Side-chain substitutions in a minibinder against an HTH domain-containing addiction module

The site on this target, an HTH domain-containing addiction module from Enterobacterales, is a largely helical surface where nonpolar side chains lie beside charged and polar ones. A binder must cover such a surface while compensating any polar group it deprives of water. All binding effects described here come from structure predictions, not laboratory measurements, as do the structures themselves.

Target sequence: MAVKIAEYEEHNEQFYEFNKALEGMSTGVAALRVLMDQYNLKQTDLKNEIGSRSLVSQILSGKRSLTIDHIRSLSARFNVRCEVFI

Starting binder, 73 residues: SNEEEQERILRELRQLAQQTQAAVKAGDRDAAVALTERFKEIYDKNEKNLNKRIRGMAKYLAILVLILMQQLQ

Backbone model:
């Protein structure tokens, strides 16, 4: 994965959501939010790895946890080790 | 000012993350390890004293560095 550090912008929508949710955010949710920002993904773009937009929203807000199957799918899609989410 | 100092800290962390990415891309393990150690030193020293905006940006970069280092093998 080519990380976009030089294009990292303080005002992009996904960073704003990241910073807003900073308190209480689990490692898995933090990693997922960073990956979504890096790939410019919306919640509807994770149907194959997680499911409905509603389920993704619940995971990002901490109402539901990532399952092992979610983590395996995300790890495969983003070519990162599962430990990133734990 | 305190905010100016925090902006300088963030700029240094951003530079270190960029250098880490370059080292990982080049397969230079020794450089990547040294750069991430320097990143962690600065991050750990300053993290709890950063305002929320700067701390959020620093944490974002820390996660990126973690992701980069997992690709180094």
């Amino acid at each position: 994965m080519a990380v976009k550090i030089a294009e990292y912008e303080e005002h992009n929508e996904q960073f704003y959501e990241f910073n807003k949710a900073l308190e209480g955010m689990s490692t898995g949710v933090a990693a997922l939010r960073v990956l979504m920002d890096q790939y410019n993904l919306k919640q509807t773009d994770l149907k194959n790895e997680i499911g409905s937009r509603s389920l993704v929203s619940q995971i990002l807000s901490g109402k539901r946890s990532l399952t092992i199957d979610h983590i395996r799918s995300l790890s495969a899609r983003f070519n990162v080790r599962c430990e990133v989410f734990i | 000012s305190n905010e100016e100092e925090q902006e300088r800290i963030l700029r240094e962390l951003r530079q270190l993350a960029q250098q880490t990415q370059a080292a990982v891309k080049a397969g230079d393990r020794d450089a990547a390890v040294a750069l991430t150690e320097r990143f962690k030193e600065i991050y750990d020293k300053n993290e709890k004293n950063l305002n929320k905006r700067i701390r959020g940006m620093a944490k974002y970069l820390a996660i990126l560095v973690l992701i980069l280092m997992q690709q180094l093998q």

Each variant was made from the best binder up to that point, called the reference.

Arg53 to His with Tyr60 to Phe was predicted to bind far more loosely than the starting design. In the binder's third helix, Arg53 had formed a salt bridge with target Glu10. Tyr60 had lain against target Tyr8, Phe15, Phe18 and Val34 while hydrogen bonding to Asp37 and Gln38. Phenylalanine lacks the hydroxyl and histidine is mostly neutral, so either loss could have mattered, but the variant could not be placed reliably.

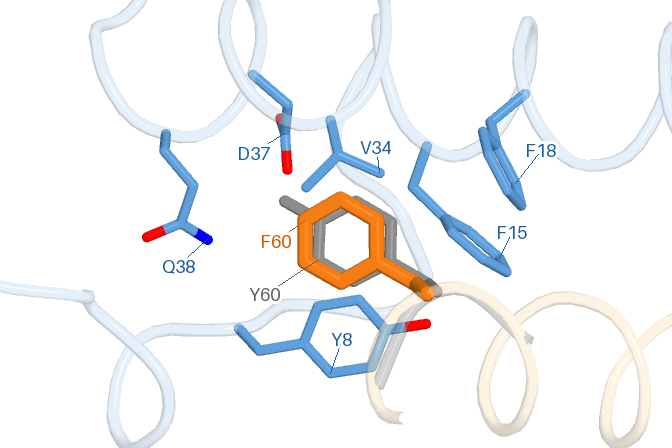
Tyr60 to Phe, overlaid on the earlier pose near target Phe18, Asp37 and Gln38, with the old side chain gray, the new orange and target residues blue. The close-ups each come from a single predicted structure, whose polar contacts are dashed; a bond that most other predictions lack is treated as absent in the text.

With Gln21 to Arg and Asn51 to Ser, the starting design was outperformed in predicted binding. Position 21, in the first helix, exchanged contact with target Val3 for a hydrogen bond to target Gln38, plausibly through arginine's longer reach. Loop position 51 had no persistent contact before or after, although a contribution could not be excluded. Both substitutions entered the reference.

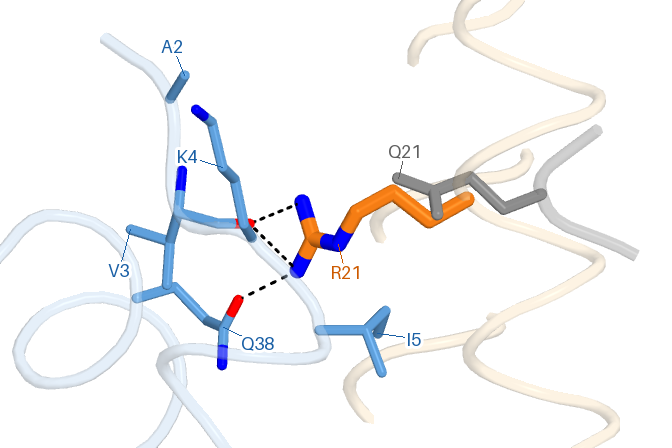
Gln21 to Arg, with target Val3, Ile5 and Gln38.

Relative to this reference, Met57 to Gln with Lys59 to Thr gave a roughly equivalent predicted binder. In a shifted pose, position 57 of the third helix lost target Phe15 and Asn19, while Thr59 kept target Leu22 but not Phe18. Those lost contacts appeared dispensable, and the reference was retained.

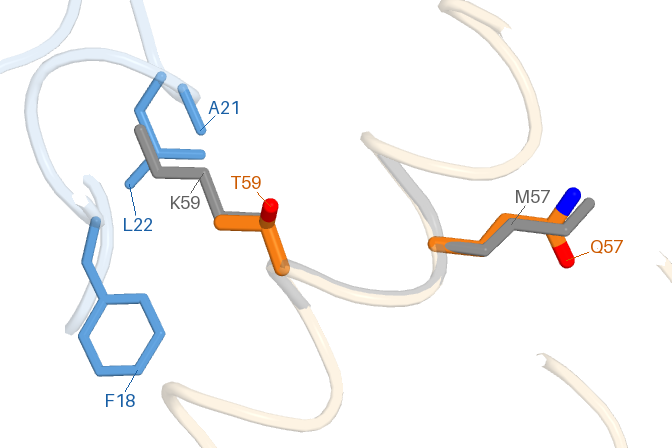
Met57 to Gln and Lys59 to Thr, with target Phe18, Ala21 and Leu22.

For the variant combining Tyr60 to Asn and Ile67 to Gly, computed binding deteriorated sharply. Ile67, two turns beyond Tyr60, had rested against target Val34, Leu35 and Val80. No dependable arrangement emerged, perhaps because both substitutions removed nonpolar surface and glycine also tends to destabilize helices.

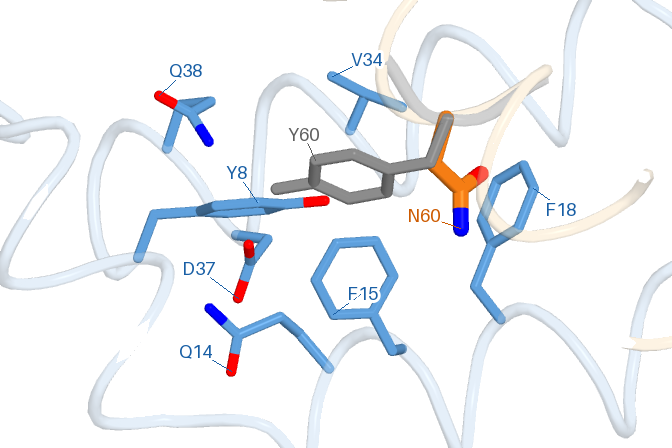
Tyr60 to Asn, overlaid on the earlier pose near target Phe15, Phe18, Val34 and Asp37.

Arg14 to Trp with Tyr60 to Arg was modelled as binding much more weakly. Arg14, in the first helix, had only grazed target Glu9 and Phe15, whereas Tyr60 had been closely engaged. A flexible cation probably replaced that ring poorly, although the uncertain complex left the cause unresolved.

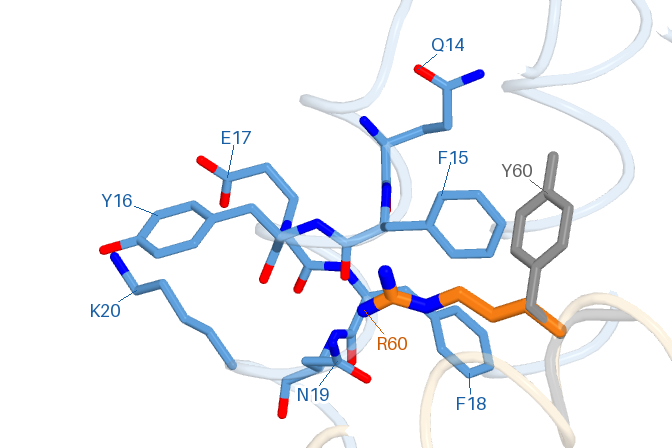
Tyr60 to Arg, overlaid on the earlier pose near target Phe15, Phe18 and Asn19.

After Arg21 to Tyr and Ile67 to Val, the reference remained by far the better predicted binder. Tyr21 lost the bond to target Gln38 and merely brushed the target's N-terminal residues. The shorter Val67 touched target Ala31 and Leu35 but no longer Val34 or Val80, and binder Gln70 lost its hydrogen bond to the backbone of target Arg81. Nonpolar character alone may therefore have been insufficient at position 67.

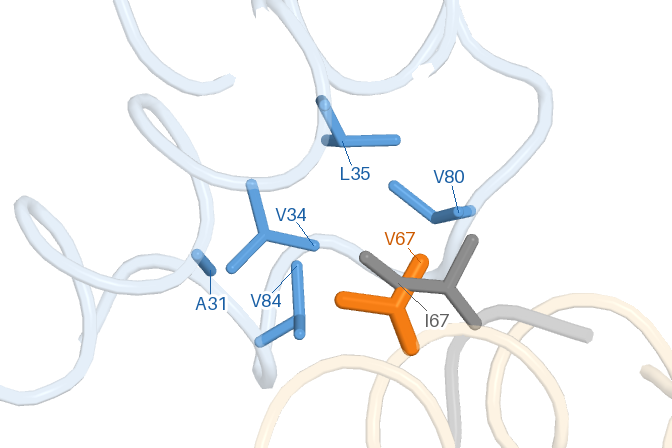
Ile67 to Val, with target Ala31, Val34, Leu35 and Val80.

Compared with the reference, Arg14 to Leu with Gln71 to Arg made a much poorer predicted binder. Position 14 had little contact to lose, but Gln71, near the end of the third helix, had hydrogen bonded to target Tyr39. A longer, charged side chain may not have fitted there, though no reliable pose was available to show this.

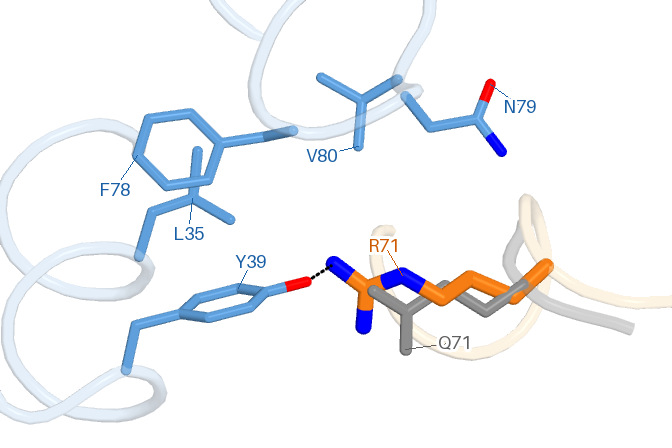
Gln71 to Arg, with target Leu35, Tyr39, Phe78 and Val80.

For Gln18 to Glu with Arg21 to Gln, predicted binding declined. These first-helix positions gave up their hydrogen bonds to target Glu9 and Gln38, respectively, and found no lasting replacements. The binder also moved, drawing Tyr60 away from target Phe15 and Phe18, which suggested that the first helix influenced how the third was seated.

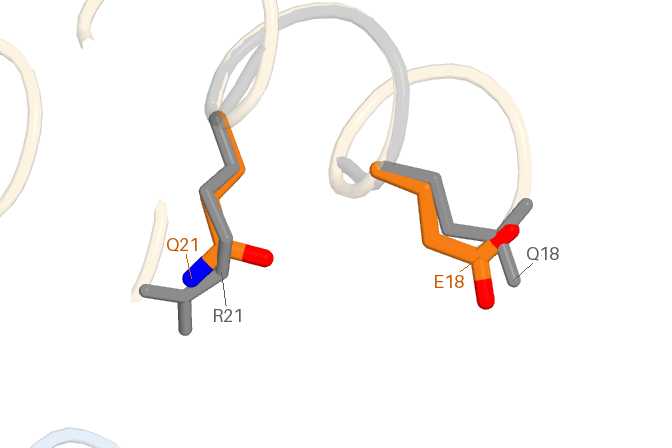
Gln18 to Glu and Arg21 to Gln, with no target residue near enough to draw.

Arg14 to Glu with Gly56 to Lys was predicted to bind far less tightly. Gly56, in the third helix, had lain lightly against target Phe18, Asn19 and Leu22. Lys56 only skimmed target Met25, Glu14 held no contact, and the displaced binder lost its packing against target Phe15 through Tyr60 and Val84 through Leu66. A long side chain at position 56 may have forced this movement.

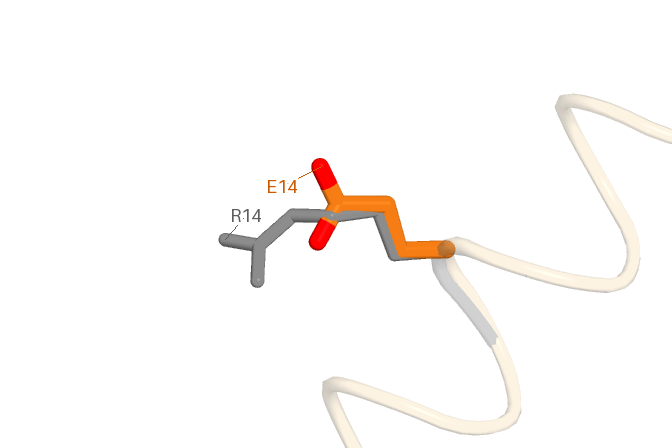
Arg14 to Glu, with no target residue near enough to draw.

With Arg21 to Glu and Lys59 to Gln, the reference stayed ahead in modelled binding. Glu21 contacted target Val3 and bonded to its backbone, in place of the bond to Gln38. Gln59 kept target Leu22 but lost Phe18. Since the Thr59 variant had tolerated that same loss, the removal of Arg21 was the likelier cause.

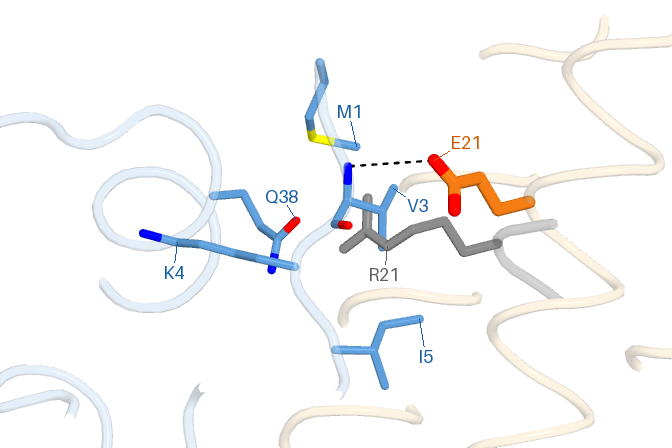
Arg21 to Glu, with target Val3, Lys4 and Gln38.

Against the reference, Gln18 to Arg with Gly56 to Met produced a far poorer binder in the prediction. Arg18 lost the bond to target Glu9 despite its complementary charge. Met56 settled against target Leu22 as the pose changed and binder Lys59 left that residue, while binder Met57 and Tyr60 both left target Phe15. This was again consistent with crowding at position 56.

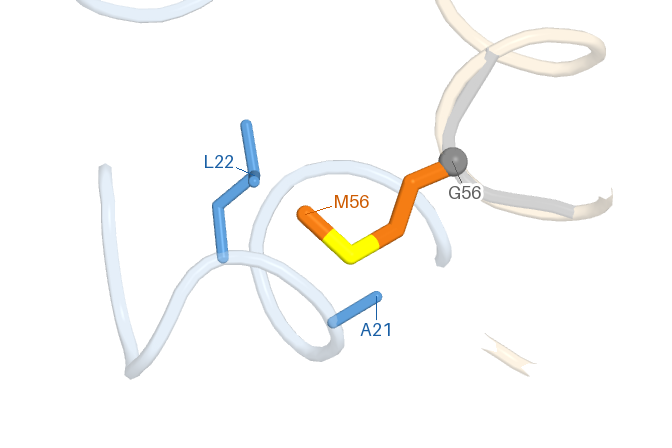
Gly56 to Met, with target Ala21 and Leu22.

For Gln18 to Glu with Gln70 to Ser, computed binding improved. The compact Ser70 preserved glutamine's contacts with target loop residues Val80 and Arg81, including the backbone hydrogen bond, while Glu18 had no regular partner. The pose adjusted, bringing binder Leu64 onto target Val34 and binder Gln71 onto target Val80. Serine may have let the helix sit more snugly, but neither substitution was tested alone. Both were carried into the new reference.

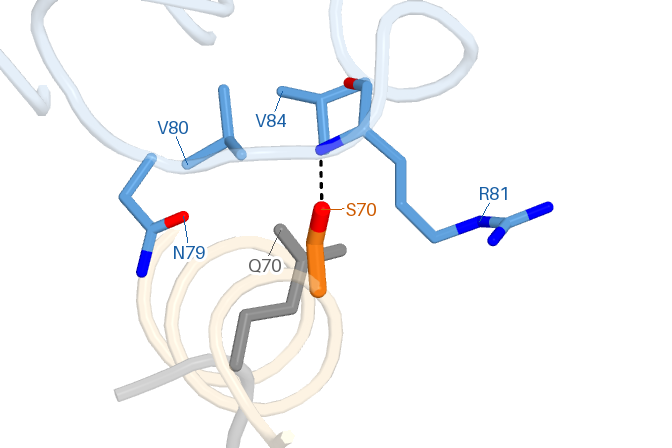
Gln70 to Ser, with target Asn79, Val80, Arg81 and Val84.

Ser51 to Arg with Ile67 to Lys was expected to bind much more loosely than this reference. Ser51 had made no sustained contact, whereas Ile67 had covered target Val34 and Leu35. The variant had no well-defined placement, plausibly because burying a charge among those nonpolar residues was costly.

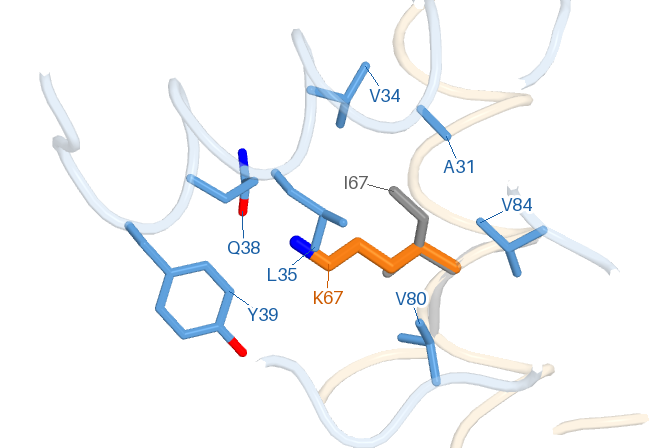
Ile67 to Lys, overlaid on the earlier pose near target Val34, Leu35 and Val80.

Lys52 to Asn and Tyr60 to Thr left the reference much the stronger predicted binder. Position 52, early in the third helix, lost only glancing contacts with target Asn19 and Glu23. In the altered pose, Thr60 scarcely reached target Val34 and lost Phe18, Asp37 and Gln38. A hydroxyl on so short a side chain apparently could not stand in for tyrosine.

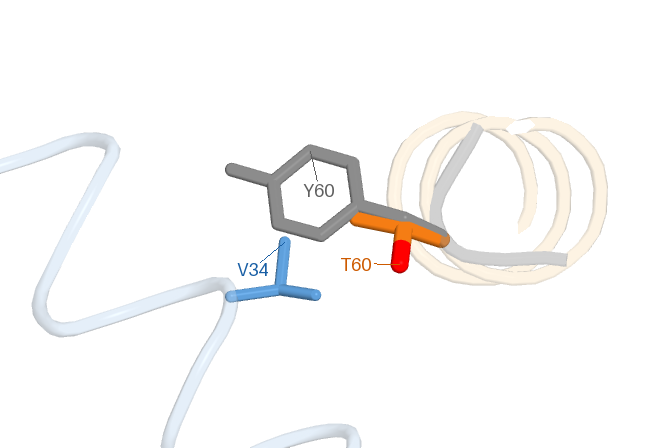
Tyr60 to Thr, with target Val34.

Relative to the reference, Ile63 to Tyr with Ser70 to Leu made a far weaker modelled binder. Tyr63, in the third helix, retained target Ala30, Ala31 and Val34 and added Thr27. Leu70 kept a backbone bond to target Arg81 and exchanged Val80 for Val84. However, the binder shifted and its Gln71 lost the bond to target Tyr39, suggesting that the new side chains disturbed the overall fit.

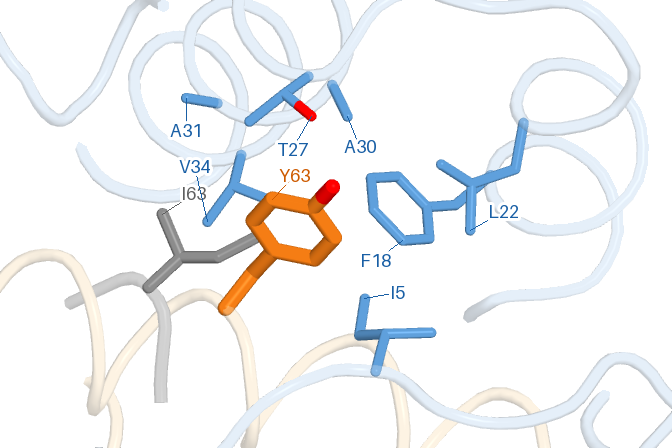
Ile63 to Tyr, with target Thr27, Ala30, Ala31 and Val34.

For Lys52 to Pro with Gly56 to Pro, predicted binding persisted essentially unchanged. Neither proline kept the faint earlier contacts around target Asn19, and binder Ser70 lost its packing against target Arg81 as the pose moved. Proline may have been tolerated because it is compact and both positions lay near the start of the helix. These substitutions were not adopted.

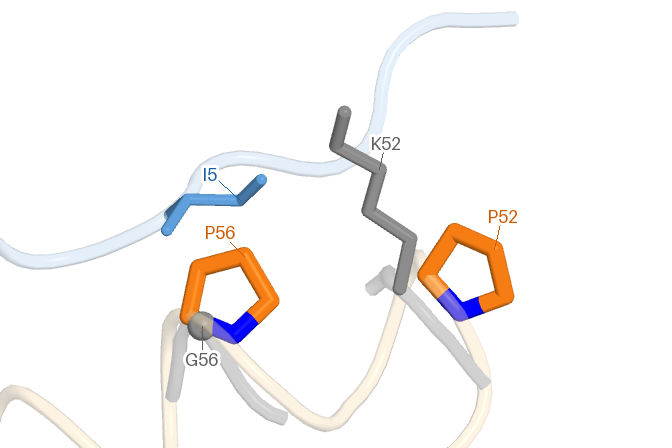
Lys52 to Pro and Gly56 to Pro, with target Ile5.

The best design overall carried Gln18 to Glu, Gln21 to Arg, Asn51 to Ser and Gln70 to Ser. It was predicted to bind far better than the starting design, with a confidently modelled interface.

Final sequence: SNEEEQERILRELRQLAEQTRAAVKAGDRDAAVALTERFKEIYDKNEKNLSKRIRGMAKYLAILVLILMSQLQ

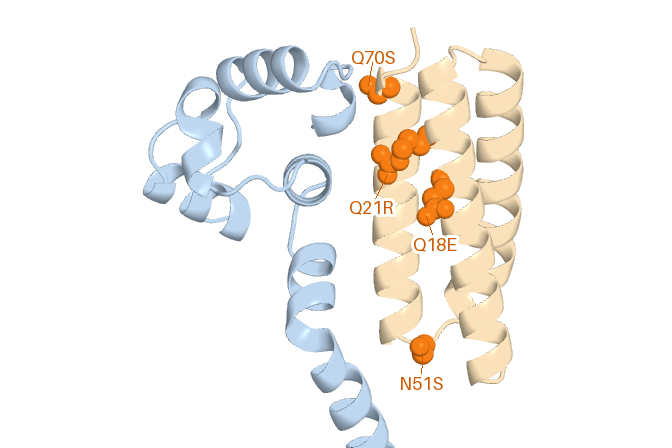
The final complex, with the target pale blue, the binder pale orange and the substituted side chains as orange spheres.

Although paired substitutions left individual roles inferred, the predictions favored an interface carried by the binder's third helix. Tyr60 supplied a ring against target Phe18 and Val34 and hydrogen bonds to Asp37 and Gln38. Aliphatic binder residues Ile63, Leu64 and Ile67 covered the target patch of Ala30, Ala31, Val34 and Leu35. Around them, the favored polar residues were Arg21 for target Gln38, a small Ser70 for the target Arg81 backbone, and Gln71 for target Tyr39 and the Phe78 backbone. Binder positions 57 and 59 appeared more permissive. The predictions disfavored variants that replaced Tyr60 or Arg21, shortened or charged position 67, lengthened position 56 to lysine or methionine, or added bulk at positions 63, 70 and 71.